# Fitting a minibinder to the arginines and tyrosines of GlmU

A surface that mixes arginines with tyrosines poses an awkward chemical problem. Charged groups are comfortable in water, so a binder that covers them has to offer good partners in return. Tyrosines present both a ring to lie against and a hydroxyl to hydrogen-bond with. The target here, the bifunctional protein GlmU from Ahrensiaceae, had such a site, spread over helix, strand and loop.

Target sequence: MIGAIVLAAGRSTRFGEENKLLAEWGGKPLVRHVVDAALASQLDRVVVVTGHEPELVEAALQEGIATIQNYEFREGMAGSIRAGSYRLQGHMHVMVLLGDMPLVTSQHIDRMIAAFDGERIVAATCDGEIGNPVLFPKTQFAPLKCLDGDRGARSLMSENSTITVEIGQAAARDFDTQDELIAHSTGPNTS

Starting 64-residue minibinder: SRTRELERRQREIVEEAAARGLTQQQAVDAAIDYMEEKYRRGEATQEHMDTAPEQAQAVYGELN

Co-folded model of the target and the binder:
């Protein structure tokens, strides 16, 4: 079984003082795109981790979706991953998705699940460069939860063999490039 | 102690969920809802949050 943790705790304020996750893009809040993709995929459970403006972020999501607030969201991504795991069972493998990556589709997620062998990390790539999402086997996700600070998935991937799945710009780690694409379009179908 | 009281109450919540025929996920979610509320009120610590999921799963496993 594979559960997803969608990270939506940050203060993404590149759109002035407004929370980027809540800005309308393609007819719905930005965060809703990746959450809808996760819900439409073969993932067995989806948990959204909130932090900044948790009630507003929750209001942007489908009713009944599992959420949890990371009260220490300013301390980095690892705390949010740990918080999301509170609503997952220990036998689950875990996919980590970022709430501000709206180009990730259910088909991308399903291809990553199909590539998964139960033992190796599966990472999405853009032009061969590792980005997000990332699927962790249950045996390697537990060490991630025990890390303090911002050490995250890169440390585990450098220590372990990793399967890659090319999904193009949906996986891009260059936030300036992805932010530019979002800022210059009104939805996934306008370009 | 505060920890023993929190753990006792969490166990009761999971036992009640199991007695009602709820799934393990539903029972764990109920335990986490309880602990999160206590954390929000300053009545539970980060350590209580960190250990609650595994403890709730273990209690449910004892009953099923």

All structures were predicted, and each effect reflects a computed score for the interface rather than a measurement. At each step, a script mutated the best design so far, called the template.

In the starting model, the binder's second helix ran past target residues R45, Y71, Y86, R87 and Q89, while its third helix met the target's Y86.

## Step 1: Q46K

Q46K, in the binder's third helix, scored far below the starting design. The glutamine had hydrogen-bonded to target Y86, whereas lysine brought a longer chain and a positive charge. The variant could not be placed reliably on the target, so the cause remained uncertain, and Q46 stayed.

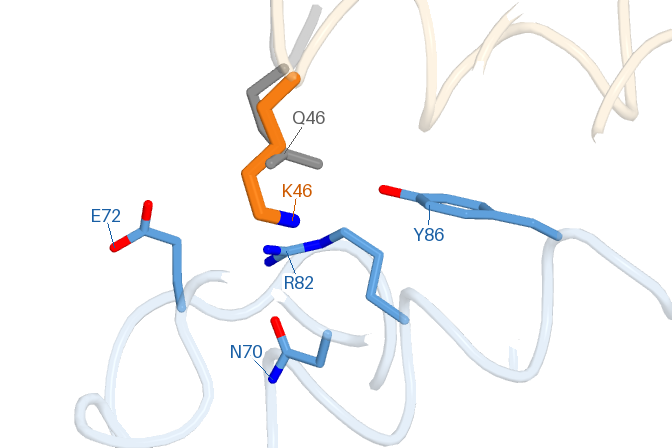
Q46K laid onto the earlier pose near target E72, R82 and Y86, with the old side chain in gray, the new one in orange and target residues in blue. Each close-up shows one of several predicted models, with close polar atoms joined by dashes; the discussion ignores those that don't recur across predictions.

## Step 2: Q25Y/D50W

The double mutation Q25Y/D50W scored below the template. On the second helix, Q25 had rested against target R45 and hydrogen-bonded to Q89 and the R87 backbone. On the third, D50 had hydrogen-bonded to target Y86. Bulky rings may have suited these polar spots poorly, but the binding geometry was uncertain and neither mutation could be blamed alone. Both were dropped.

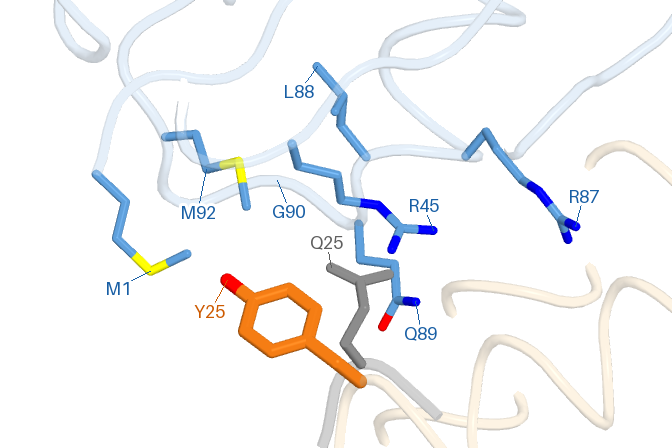
Q25Y with target R45, R87, Q89 and their neighbors.

## Step 3: R40K

R40K scored above the starting design and became the template. Arginine at this second-helix position had only grazed target Y71, while lysine settled against it. Both are positive, which suggests that the benefit came from shape, with lysine's slim, flexible chain fitting the ring better. Elsewhere, binder D50 gained a salt bridge to target R82, which may also have helped.

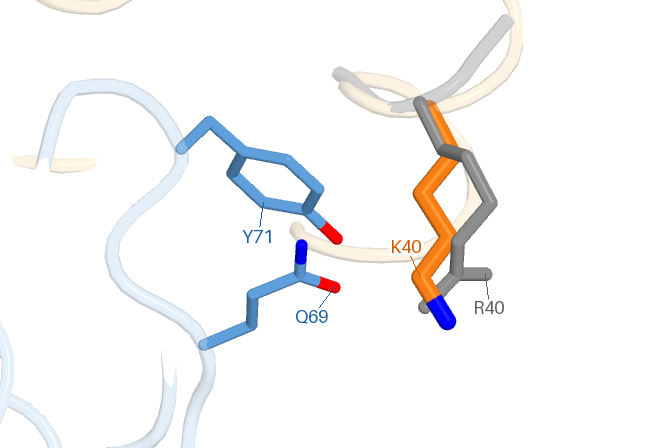
R40K beside target Q69 and Y71.

## Step 4: Q25S

With Q25S, the design scored below the template. Serine still hydrogen-bonded to target Q89, including through the backbone, but lost the contact with target R45 and the bond to the R87 backbone. It was probably too short to span all three partners, and the glutamine was retained.

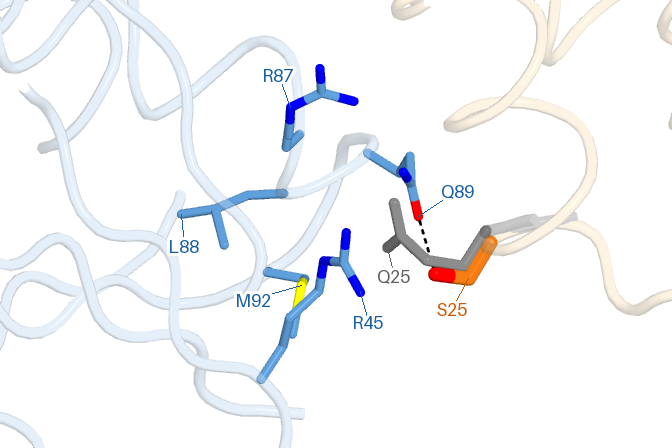
Q25S among target R45, R87, L88, Q89 and M92.

## Step 5: M49L

M49L scored far below the template and was discarded. The methionine had reached from the third helix to lie against target Y86. Leucine is also hydrophobic, but its shorter, branched chain may have followed the ring less easily. No dependable model of the complex emerged to check that idea.

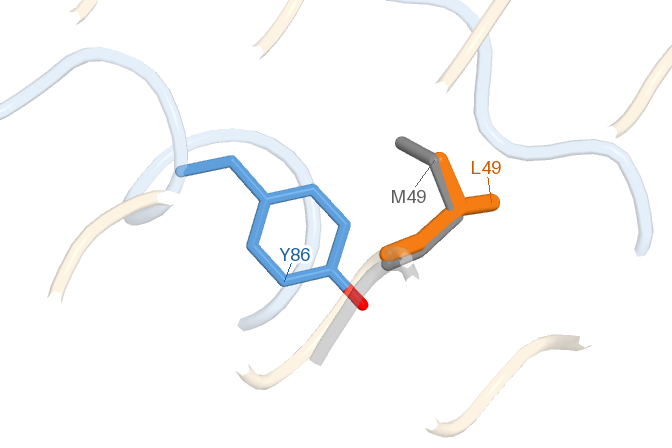
M49L laid onto the earlier pose, next to target Y86.

## Step 6: D50L

The neighboring mutation D50L also scored far below the template. Aspartate had been making a salt bridge to target R82 and a hydrogen bond to target Y86, neither of which a leucine side chain can form. Losing both may have been costly on this template, although the variant's placement was too uncertain to tell. D50 remained.

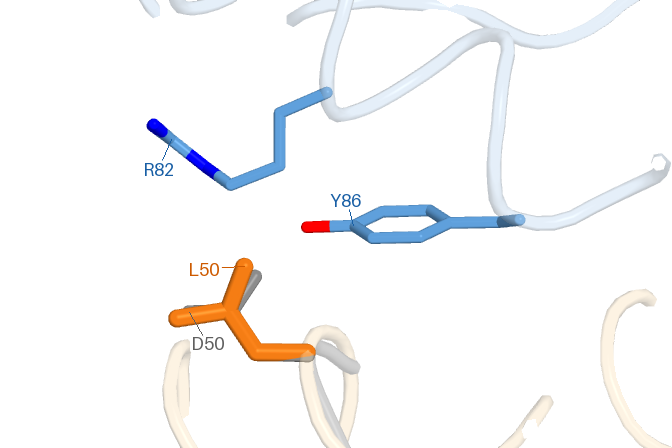
D50L laid onto the earlier pose, with target R82 and Y86.

## Step 7: E36D

E36D, which shortened a second-helix acid by one carbon, scored above the template and was carried forward. Aspartate preserved glutamate's packing and hydrogen bond with target Y71, but gave up a salt bridge to target R87 and a bond to the target's Q69 backbone. Binder Y39 gained a hydrogen bond to target E72, while binder D50 lost its bridge to target R82.

With several contacts gone, the improvement had no obvious explanation. Perhaps the shorter side chain let the helix sit more comfortably against the target loop carrying Y71 and E72.

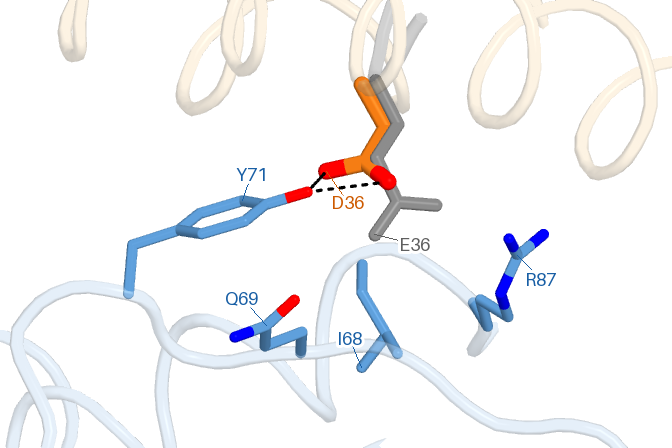
E36D with target I68, Q69, Y71 and R87.

## Step 8: D50I

D50I scored about level with the template and was not adopted. Isoleucine traded the hydrogen bond to target Y86 for packing against both R82 and Y86. Binder Q46 also lost its bond to that tyrosine, while binder Q57 gained one to the backbone of target G90.

The gains and losses may have cancelled. Unlike leucine in step 6, isoleucine replaced an aspartate that had no salt bridge to lose, so the contrast could reflect the template as well as side-chain shape.

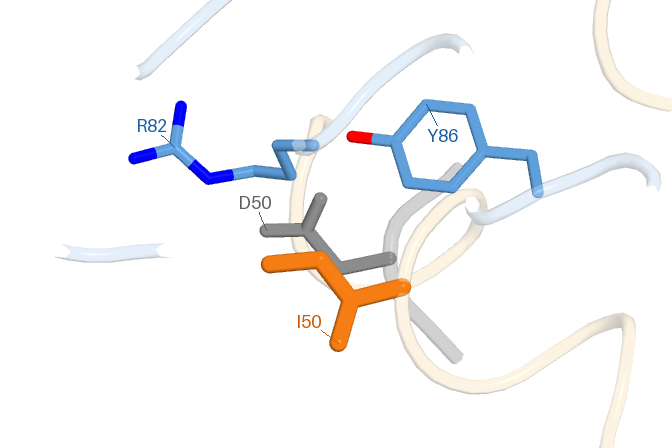
D50I alongside target R82 and Y86.

## Step 9: Q57E

The third-helix mutation Q57E scored above the template and was kept. Glutamine had merely brushed the target loop of L88, Q89 and G90. Glutamate lay against Q89 and hydrogen-bonded to the G90 backbone. A carboxylate is a strong acceptor for backbone NH groups, which plausibly gave it a better hold on the loop with almost no change in size.

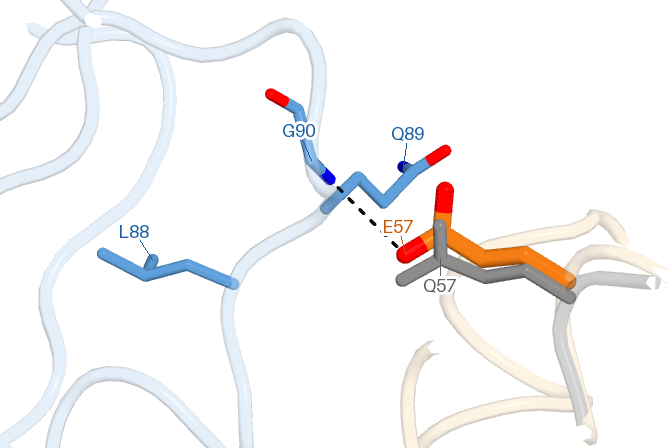
Q57E at target L88, Q89 and G90.

## Step 10: Q46K

Tried on the updated template, Q46K scored about the same as that design. Lysine exchanged the hydrogen bond to target Y86 for a salt bridge with target E72, but also sat near the positive charge of target R82. Attraction and repulsion may have offset each other, and Q46 stayed. The same mutation had been very damaging in step 1, so its effect depended on the rest of the binder.

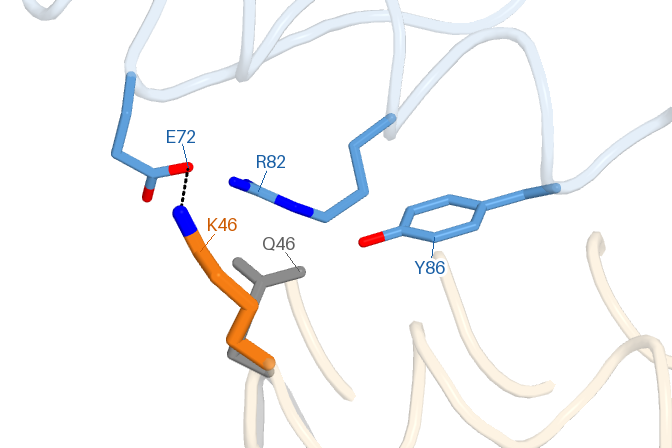
Q46K with target E72, R82 and Y86.

## Step 11: V28E

V28E scored far below the template and was rejected. This second-helix position made only glancing contact, with target Y86 as valine and with target Q89 as glutamate. The clearer changes were nearby: binder Q24 and Q25 both stopped packing against target Q89, and Q25 lost its hydrogen bond to it. The longer, charged side chain seems to have unsettled its neighbors without finding a partner of its own.

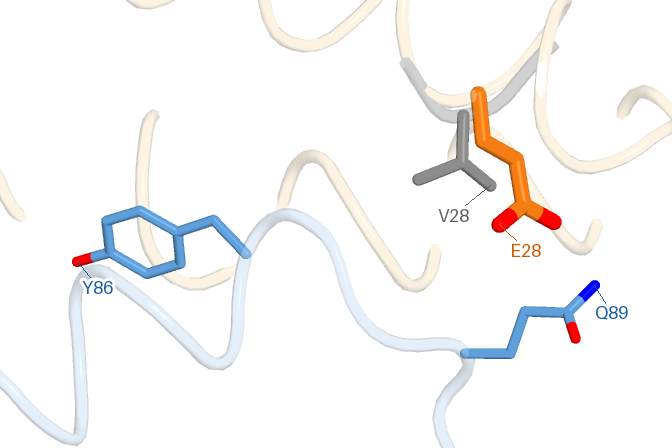
V28E near target Y86 and Q89.

## Step 12: D33R

The charge reversal D33R scored far below the template. The aspartate, on the second helix, had formed a salt bridge with target R87. An arginine there would be expected to repel that partner, though the prediction gave no trustworthy arrangement of the two proteins. The acid was kept.

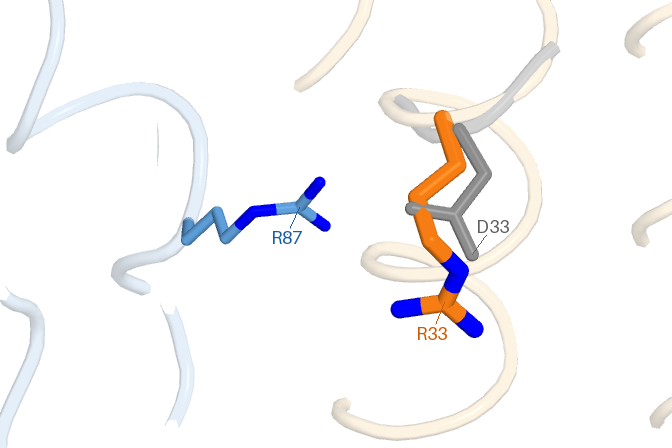
D33R laid onto the earlier pose, beside target R87.

## Step 13: K40M

With K40M, the design again scored far below the template, so lysine stayed. It had lain against target Y71, and methionine offered a similarly unbranched chain without the charge. Since arginine had also supported a complex, positive charge or polarity may matter here. The methionine variant had no reliable binding geometry to confirm this.

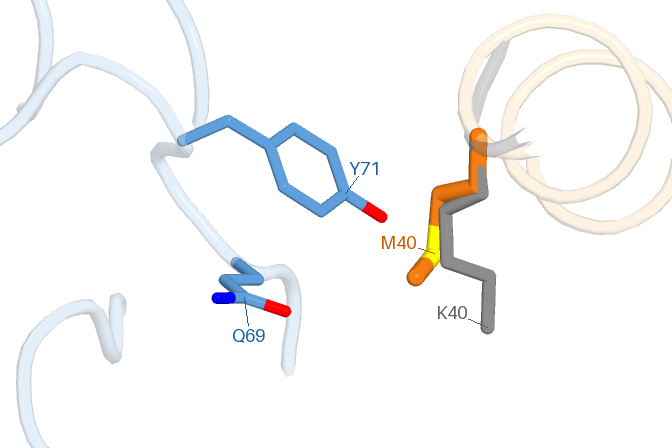
K40M laid onto the earlier pose, with target Q69 and Y71.

## Step 14: Q25E/D36N

Together, Q25E/D36N scored far below the template. Binder E25 still touched target R45 and gained a salt bridge to it, but lost glutamine's contacts with target Q89 and the R87 backbone. Binder Q24 also came away from Q89. Meanwhile, binder N36 only skimmed target I68, Q69 and Y71, where aspartate had packed and hydrogen-bonded with Y71. The new salt bridge apparently could not cover these losses. Either mutation might have done most of the harm, and neither was kept.

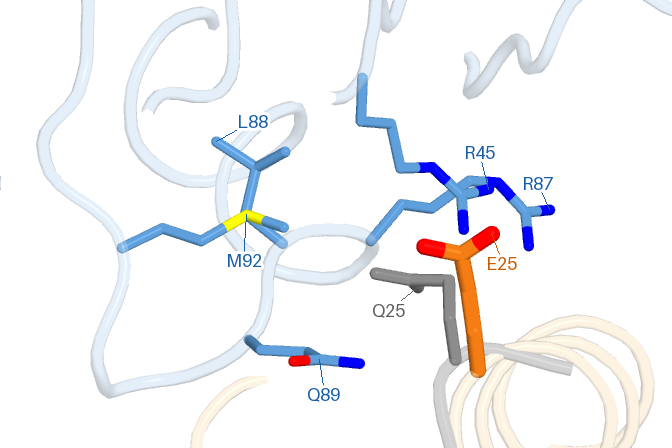
Q25E among target R45, R87, L88, Q89 and M92.

## Step 15: A31V/Q55R

A31V/Q55R scored above the template, and both mutations were adopted. Neither position, on the second and third helices respectively, made steady contact with the target before or after. Binder D50 did regain its salt bridge to target R82. A subtle shift of the helices is one possible cause, but direct contacts did not explain the gain, and the two mutations were never tested separately.

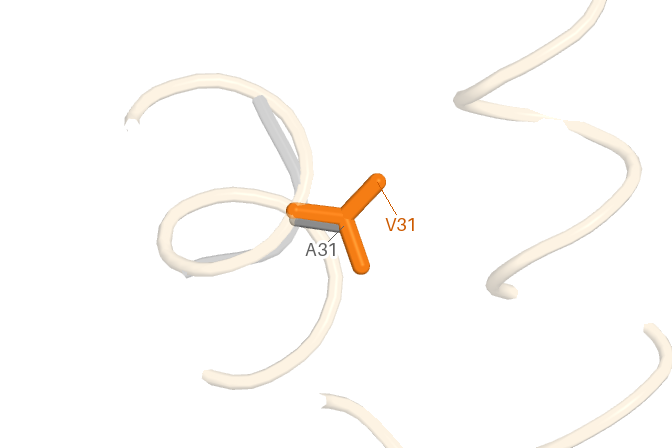
A31V, with no target residue close enough to be drawn.

## The resulting design: A31V/E36D/R40K/Q55R/Q57E

The best design came from step 15. It scored far above the starting minibinder, and its interface was predicted with confidence.

Final sequence: SRTRELERRQREIVEEAAARGLTQQQAVDAVIDYMDEKYKRGEATQEHMDTAPERAEAVYGELN

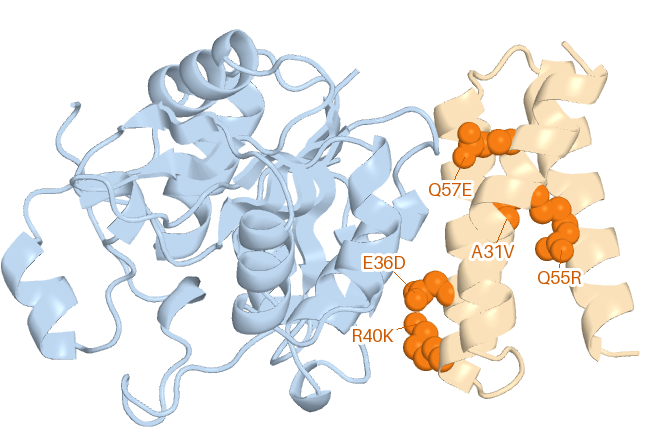
The final complex, with the target in pale blue, the binder in pale orange and side chains that differ from the start as orange spheres.

## What this target wants from a binder

The predictions favored acids opposite the target's arginines: binder D29 paired with R45 and R87, D33 with R87, and D50 with R82. Around target Y86, they favored hydrophobic packing from binder I32, M49 and P53, with methionine preferred to leucine at 49. Target Y71 was best served by a short acid at binder position 36, lysine at 40 and the ring of Y39, which also hydrogen-bonded to target E72.

At the target's Q89 and G90 loop, the models favored polar side chains with enough reach. Binder Q24 packed there, Q25 linked the loop to target R45 and R87, and E57 bonded to its backbone.

The predictions argued against a positive charge at binder position 33, glutamate at 28, methionine at 40 and replacing glutamine at 25, although only serine was tested there alone. Positions 46 and 50 each tolerated a substitution on one template and fared very badly on another, so changes there need reassessing whenever the surrounding design changes.